User: How does this starting minibinder sit on its target, acylphosphatase from Synchytrium?

Target: METASSSSSSSSSANASTKPLWTVSYQIHGKVQGVFFRKYTCHKGQTLGINGYVKNHDNGWVEGIAQGPKSQVEAFKKWISSEGSPKSRIDSFHWSNEGLIDKLEHQAFSIKD

Starting design: WSISEKILEVLEKAISKADPEKKKKILKYARSIVKDFAKGDDDDDEGSPGDIFEMRIHLIKMVVKDFLPEDEAKEVNAALDRVLKEAKEQQ

Structure prediction before any mutation:
């Protein structure tokens, strides 16, 4: 008899429990090829628990995608833009396609050729 | 070979008092690091033993920091830093 009829917008947005997954594409310019940069980056991504990839670009930079919890992606961005591999020199970096995503597009962090 | 064994021996000694589960993970990653660099693919145009040695130690230090509490990680990484310093003095 008593009906709690208040205008309720759907609760189906309950899958909003999609942990805030973050994505960023990156380019790192400088002395970043031939210095094991991809191997360092891959291990860093794996130990941070993020997914994505890193690869050499024919034009000389290193690029890829990092996806995962936002705090872990931010830690990755800080590392790759300021530290990198020991013999590397990072001259500049660029982020793109950054934002929330619904699902991870990669199952691990890997090196792409 | 012996380069790989030296790093792993120093690491294993340095983490001897670490939690067994974390010790197992650290050694798993460290073995992977040594194995990957032993192939020396197209990224490795130098092949310098000193460069490879430094990279392996640096990567392993990152793993140690990721898996051990800060106090334990500091102690382990100090041992690895000593190995690296000695290697740089030999060049």
């Amino acid at each position: 008899m008593e009906t709690a009829s208040s205008s309720s917008s759907s609760s189906s947005s309950a899958n909003a429990s999609t942990k805030p997954l973050w994505t960023v594409s990156y380019q790192i310019h400088g002395k970043v090829q031939g210095v094991f940069f991809r191997k360092y980056t891959c291990h860093k991504g794996q130990t941070l628990g993020i997914n994505g990839y890193v690869k050499n670009h024919d034009n000389g930079w290193v690029e890829g995608i990092a996806q995962g919890p936002k705090s872990q992606v931010e830690a990755f961005k800080k590392w790759i833009s300021s530290e990198g591999s020991p013999k590397s020199r990072i001259d500049s970096f660029h982020w793109s396609n950054e934002g929330l995503i619904d699902k991870l597009e990669h199952q691990a962090f890997s090196i792409k050729d | 070979w012996s380069i790989s064994e030296k790093i792993l021996e120093v690491l294993e000694k340095a983490i001897s008092k670490a939690d067994p589960e974390k010790k197992k993970k650290i050694l798993k990653y460290a073995r992977s690091i040594v194995k990957d660099f032993a192939k020396g693919d197209d990224d490795d145009d130098e092949g310098s033993p000193g460069d490879i040695f430094e990279m392996r130690i640096h990567l392993i230090k990152m793993v140690v920091k990721d898996f051990l509490p800060e106090d334990e990680a500091k102690e382990v990484n100090a041992a690895l830093d000593r190995v690296l310093k000695e290697a740089k003095e030999q060049q």

Reply: Binder helix 4 lays Met55, His58, Leu59 and Met62 around the target's Tyr40, flanked by Asp51 pairing with target Lys87 and Asp66 hydrogen-bonding to target Thr47. From helix 2, Ile33 and Phe37 rest on the target's His43 and Lys39, respectively. In helix 3, Asp42 and Asp43 form salt bridges with target Arg38. All structures and binding outcomes here are computed, not measured.

User: If the binder carried D51W and M62Y, would binding get stronger?

Reply: No, it is predicted to weaken, so the starting design stays. The mutant cannot be placed reliably on the target. Removing the charge that pairs with target Lys87, or crowding target Tyr40 and Lys44 with a rigid ring, could be responsible.

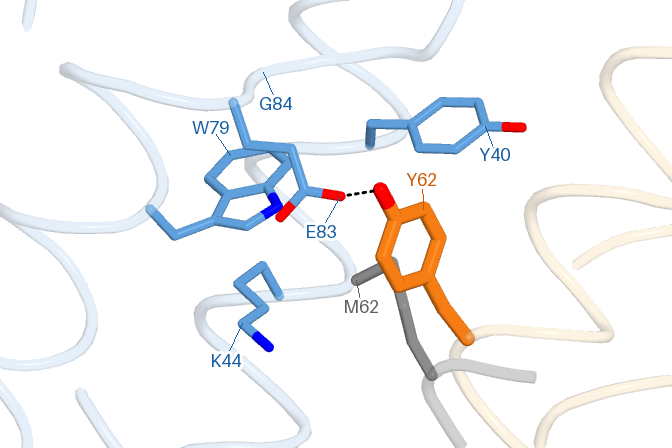
M62Y near target Tyr40, Lys44 and Trp79, with the old side chain gray, the new one orange and target residues blue. Only one of the repeated predictions is pictured each time, with dashes for its possible hydrogen bonds; the discussion ignores those that don't recur across predictions.

User: Does D41K cost us anything in binding?

Reply: No, predicted binding holds, though the replacement is not kept. The binder's loop residue Asp41 only grazes target Lys39, and lysine finds no lasting partner, so there seems little to lose in this design.

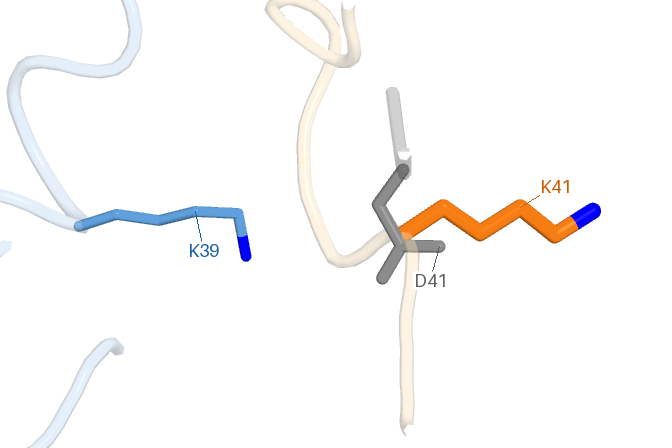
D41K beside target Lys39.

User: Do L59H and D66S reduce binding?

Reply: Yes, predicted binding falls sharply, no convincing bound arrangement emerges, and both are dropped. Polar histidine may suit the target's Tyr40 and His43 rings less well than leucine, while serine may fall short of target Thr47. Their effects cannot be separated here.

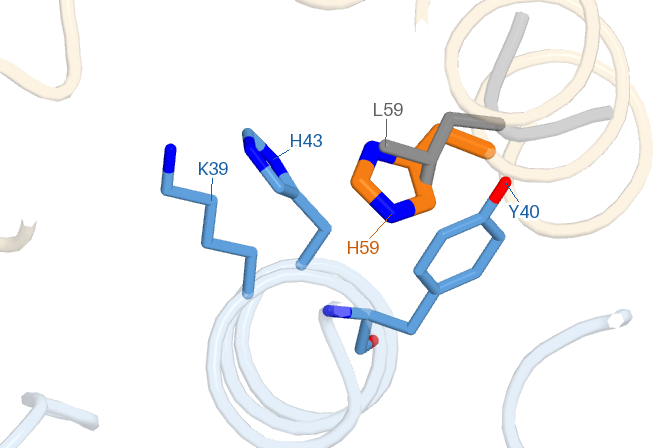
L59H with target Lys39, Tyr40 and His43.

User: Is binding worse or better with D43E and M55N?

Reply: Better, by prediction, and this becomes the best design so far. Binder Asn55 keeps methionine's contacts with target Phe36 and Tyr40 and adds hydrogen bonding to Tyr40, while Glu43 gives up the salt bridge to target Arg38. Elsewhere, binder Asp36 pairs with target Lys39 and binder Phe67 meets target Thr47. The amide plausibly helps, but it is not tested alone.

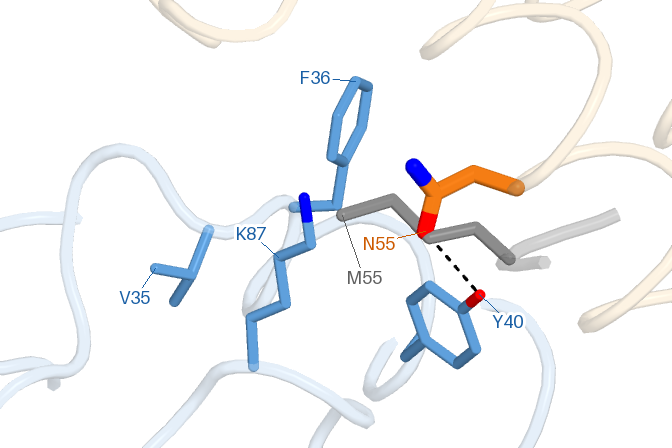
M55N among target Val35, Phe36, Tyr40 and Lys87.

User: Would adding Y29L, S32R and D66H make binding stronger?

Reply: Yes, it is expected to strengthen, and all three carry forward. In helix 2, Leu29 still covers target Gln46 and Thr47 without tyrosine's hydrogen bond, and Arg32 stays peripheral. His66 leans on target Thr47, whereas aspartate bonds to it and to target Lys44. Packing may suit this edge, though the contacts do not clearly explain the gain.

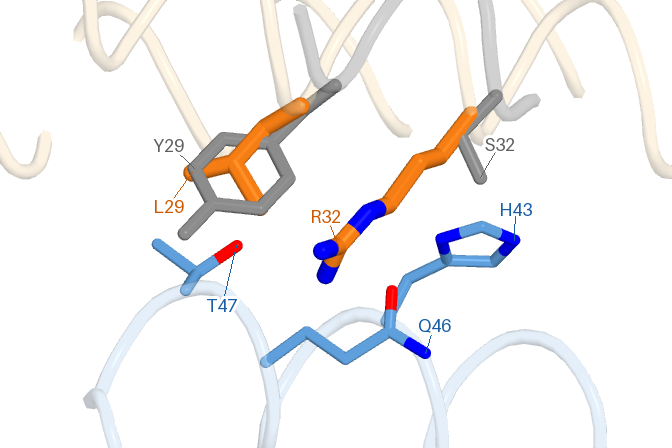
Y29L and S32R near target His43, Gln46 and Thr47.

User: Do D44T, G47A and L59I cost us any binding?

Reply: No, they gain predicted binding and join the best design so far. Binder Thr44 trades a salt bridge with target Arg38 for contact with Lys39, loop residue Ala47 reaches target Phe36, and Ile59 keeps leucine's partners. Binder Glu43 also now hydrogen-bonds to the target backbone from Gly34 to Phe36. Together they may seat the binder better against that loop.

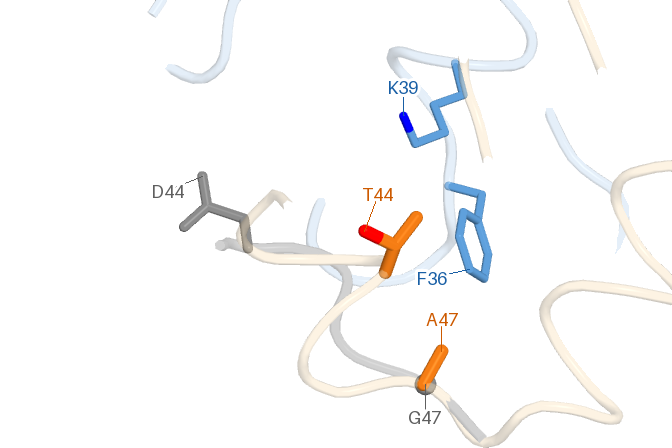
D44T and G47A near target Phe36 and Lys39, with the old binder laid onto the new pose.

User: Does I59Q reduce binding?

Reply: Yes, the predicted loss is large, so Ile59 stays. Isoleucine sits against target Tyr40 and His43, whereas the mutant has no dependable placement. This lone replacement suggests that those rings need a nonpolar partner, since burying an amide means stripping away its water.

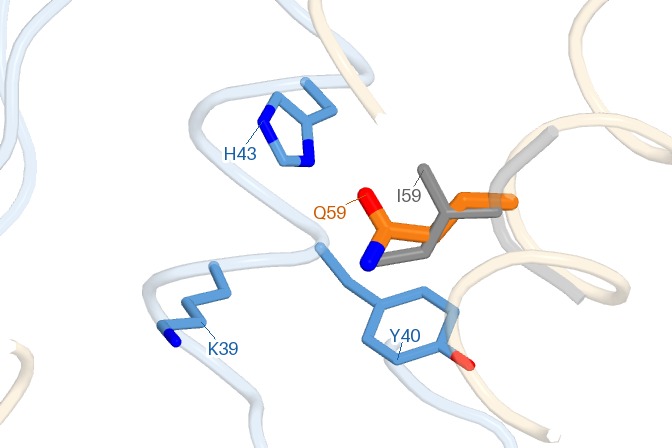
I59Q facing target Lys39, Tyr40 and His43.

User: Is binding worse or better with I33A, D41H and I59Y?

Reply: Far worse in the prediction, with no trustworthy pose, and none is kept. Alanine offers less surface to target His43, histidine removes the charge now pairing with target Lys39, and tyrosine may be too bulky beside target Tyr40. Any of these could contribute.

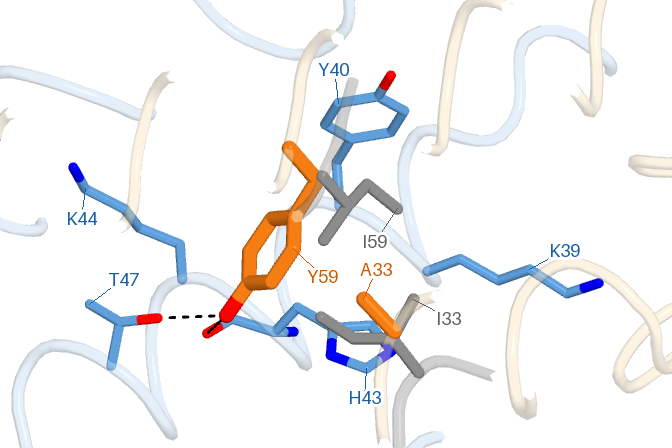
I59Y and I33A around target Lys39, Tyr40 and His43.

User: If the binder carried I33V, D36Q and D42E, would it bind more strongly?

Reply: No, modelled binding stays about the same, and the mutant is set aside. Val33 and Gln36 preserve the contacts with target His43. Salt bridges from binder positions 36 and 42 disappear, but binder Glu43 gains one with target Lys39, perhaps compensating.

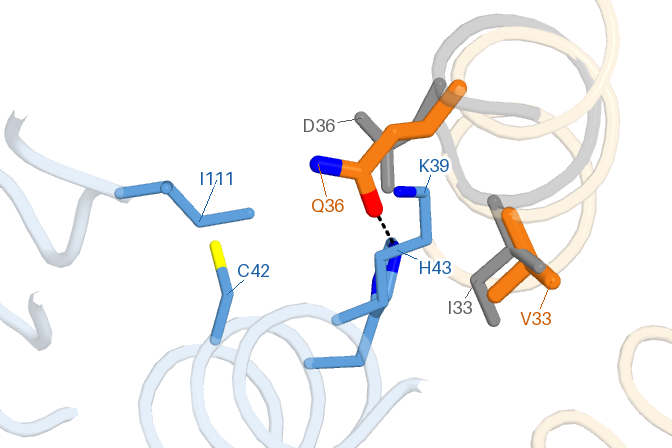
D36Q and I33V near target Lys39 and His43.

User: Does H58G cost us anything?

Reply: No, predicted binding improves, making this the best design so far. Glycine gives up most of histidine's contact with target Tyr40, but binder Met62 now reaches that ring and binder Ile59 reaches target Lys39. Although glycine usually destabilizes helices, removing bulk here may let helix 4 settle more snugly.

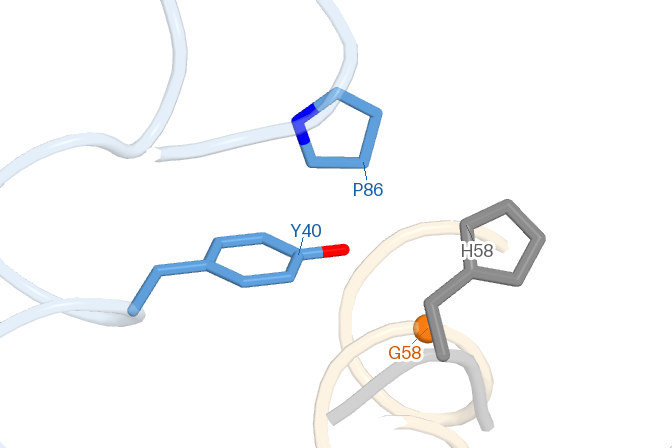
H58G beside target Tyr40 and Pro86.

User: Do E43Y, A47Q and N55G reduce binding?

Reply: Yes, computed binding drops steeply, and all are discarded. Tyr43 leaves target Phe36 for Asp113, Gln47 loses its hold on Phe36, and Gly55 only brushes target Phe36 and Tyr40, with no hydrogen bond. Loosening the grip on Phe36 from several sides probably explains the loss.

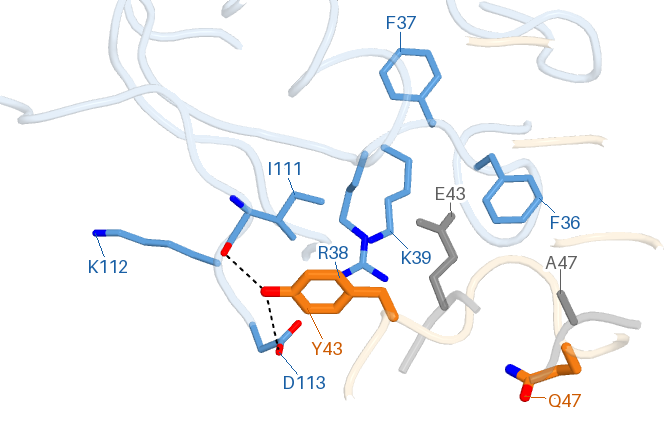
E43Y and A47Q with target Phe36, Arg38, Lys39 and Asp113.

User: Is binding worse or better with I52A?

Reply: Worse, as modelled, so Ile52 remains. This helix 4 residue has no stable target contact, and alanine merely skims target Phe36. Yet binder Asp42 loses target Arg38, and binder Glu43 loses Phe36. Ile52 may therefore support the interface indirectly, by holding helix 3 in position.

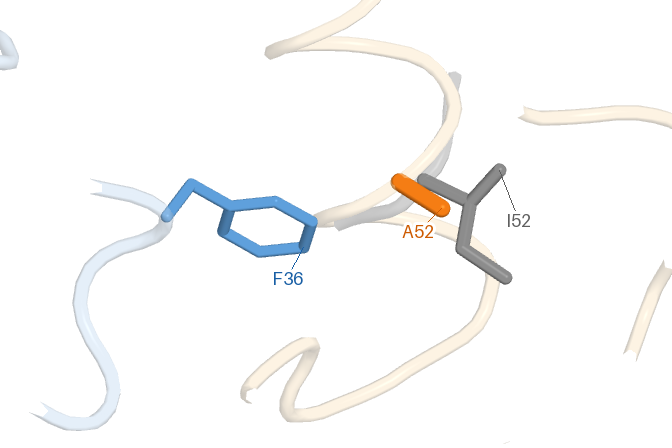
I52A near target Phe36.

User: Would D36E, D41W and E43N strengthen binding?

Reply: No, it is predicted to weaken greatly, and none carries forward. Glu36 still hydrogen-bonds to target His43, but neither it nor Trp41 keeps a salt bridge with target Lys39. Asn43 lets go of target Phe36, and binder Asp42 parts from target Arg38. The acidic cluster facing this basic patch seems to come undone.

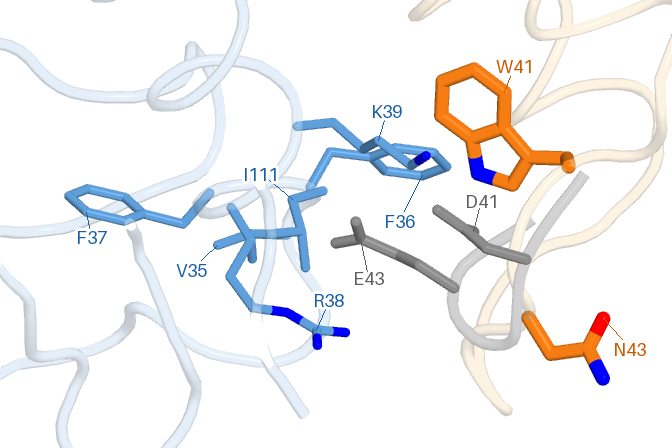
E43N and D41W around target Phe36, Arg38 and Lys39.

User: Do D42E, D51E and N55E cost us binding?

Reply: Yes, predicted binding is lost, so the best design so far stands. Glu42 loses target Arg38, and Glu51 has no steady partner. Glu55 retains hydrogen bonding to target Tyr40 and gains a salt bridge with Lys87, but stops packing against the tyrosine. A new charge pair apparently cannot offset these losses.

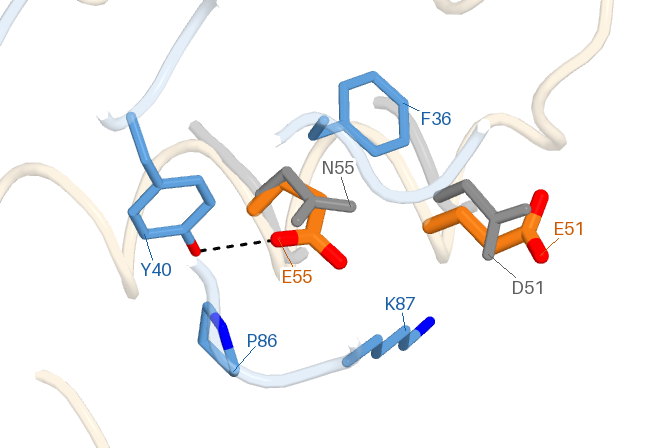
N55E and D51E near target Phe36, Tyr40 and Lys87.

User: Do R32Q, E43W and I59A reduce binding?

Reply: Yes, by a wide predicted margin, and they are rejected. Gln32 gains contact with target His43, but Trp43 loses target Phe36, and Ala59 reaches only Tyr40, where isoleucine also spans target Lys39 and His43. Thinner central packing and the missing backbone hydrogen bond are both likely causes.

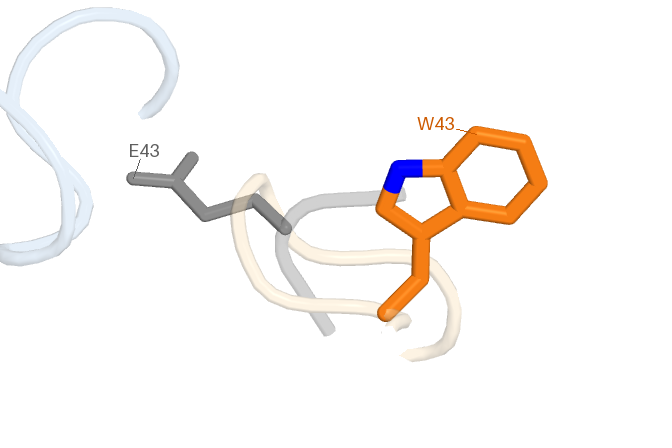
E43W, with the old binder laid onto the new pose and no target residue close enough to draw.

User: Is binding worse or better with D51Q, E54L and G58Y?

Reply: Much worse, according to the prediction, so these helix 4 replacements are left behind. Gln51 meets target Phe36, Leu54 grazes target Tyr40, and Tyr58 lies against Tyr40 and Pro86. However, binder Asp41 and Glu43 lose target Lys39 and Phe36, respectively. Bulk at position 58 may add local contact while disturbing the wider fit, consistent with H58G.

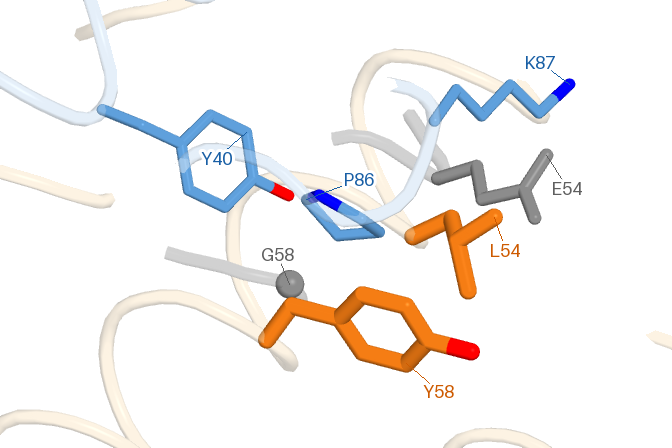
G58Y and E54L beside target Tyr40, Pro86 and Lys87.

User: With I33V, D36S and K65L, would binding get stronger?

Reply: No, expected binding is about level, and the mutant is not adopted. Val33 still touches target His43. Ser36 hydrogen-bonds to that histidine and swaps the salt bridge with target Lys39 for a backbone hydrogen bond, which may suffice. Binder position 65 makes no lasting contact either way.

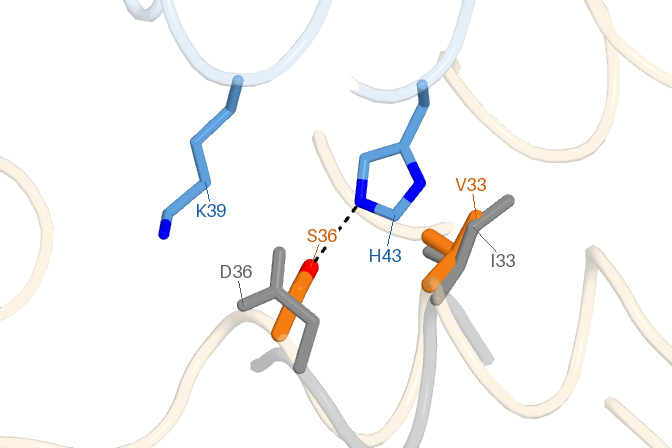
D36S and I33V with target Lys39 and His43.

User: Do N55M, I59M and E75K cost us anything?

Reply: Yes, a great deal of predicted binding, and none is retained. Met55 still contacts target Phe36 and Tyr40 but lacks asparagine's side-chain hydrogen bond. Met59 keeps isoleucine's partners, Lys75 in helix 5 stays off the target, and binder Phe67 loses target Thr47. The missing amide and methionine's flexibility may matter, but the contacts only partly explain so large a drop.

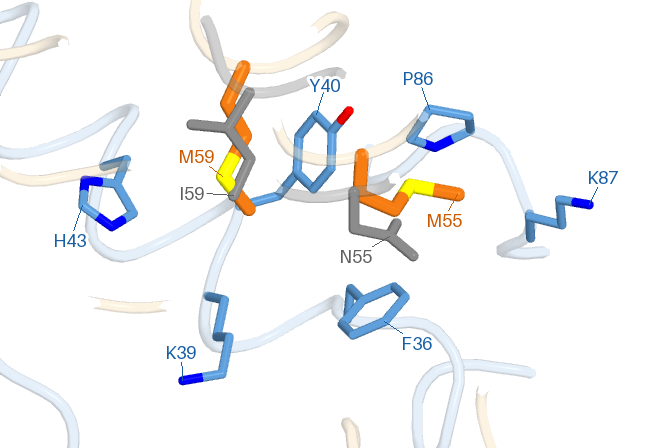
N55M and I59M among target Phe36, Lys39, Tyr40 and His43.

User: Which design comes out best, and what does this target want?

Reply: The best carries Y29L, S32R, D43E, D44T, G47A, M55N, H58G, L59I and D66H, and is predicted to bind far better than the start, with a confidently modelled interface.

Final design: WSISEKILEVLEKAISKADPEKKKKILKLARRIVKDFAKGDDETDEASPGDIFENRIGIIKMVVKHFLPEDEAKEVNAALDRVLKEAKEQQ

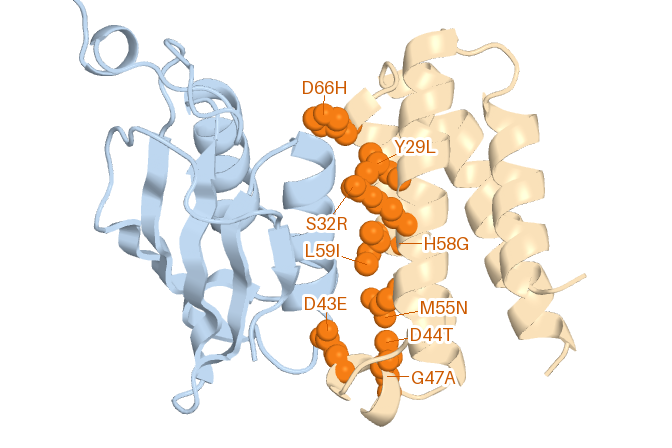
The final complex, with the target pale blue, the binder pale orange and side chains that differ from the start as orange spheres.

The predictions favor a branched, nonpolar side chain at binder position 59, against target Tyr40 and His43. Around it, they favor Asn55 hydrogen-bonding to Tyr40, Met62 packing alongside, and minimal bulk at 58. Binder Glu43 and Ala47 hold target Phe36, with Ile52 apparently lending support. The binder's acidic Asp36, Asp41 and Asp42 complement target Arg38 and Lys39, while its Leu29, His66 and Phe67 cover target Thr47. Valine at binder position 33 appears tolerable together with glutamine or serine at 36.

The predictions most directly disfavor glutamine at binder position 59 and alanine at 52. Combined replacements also argue, less conclusively, against tiny, aromatic or flexible residues at 59, a large ring at 58, replacing Asn55 or Glu43, and stripping away the acidic cluster's contacts.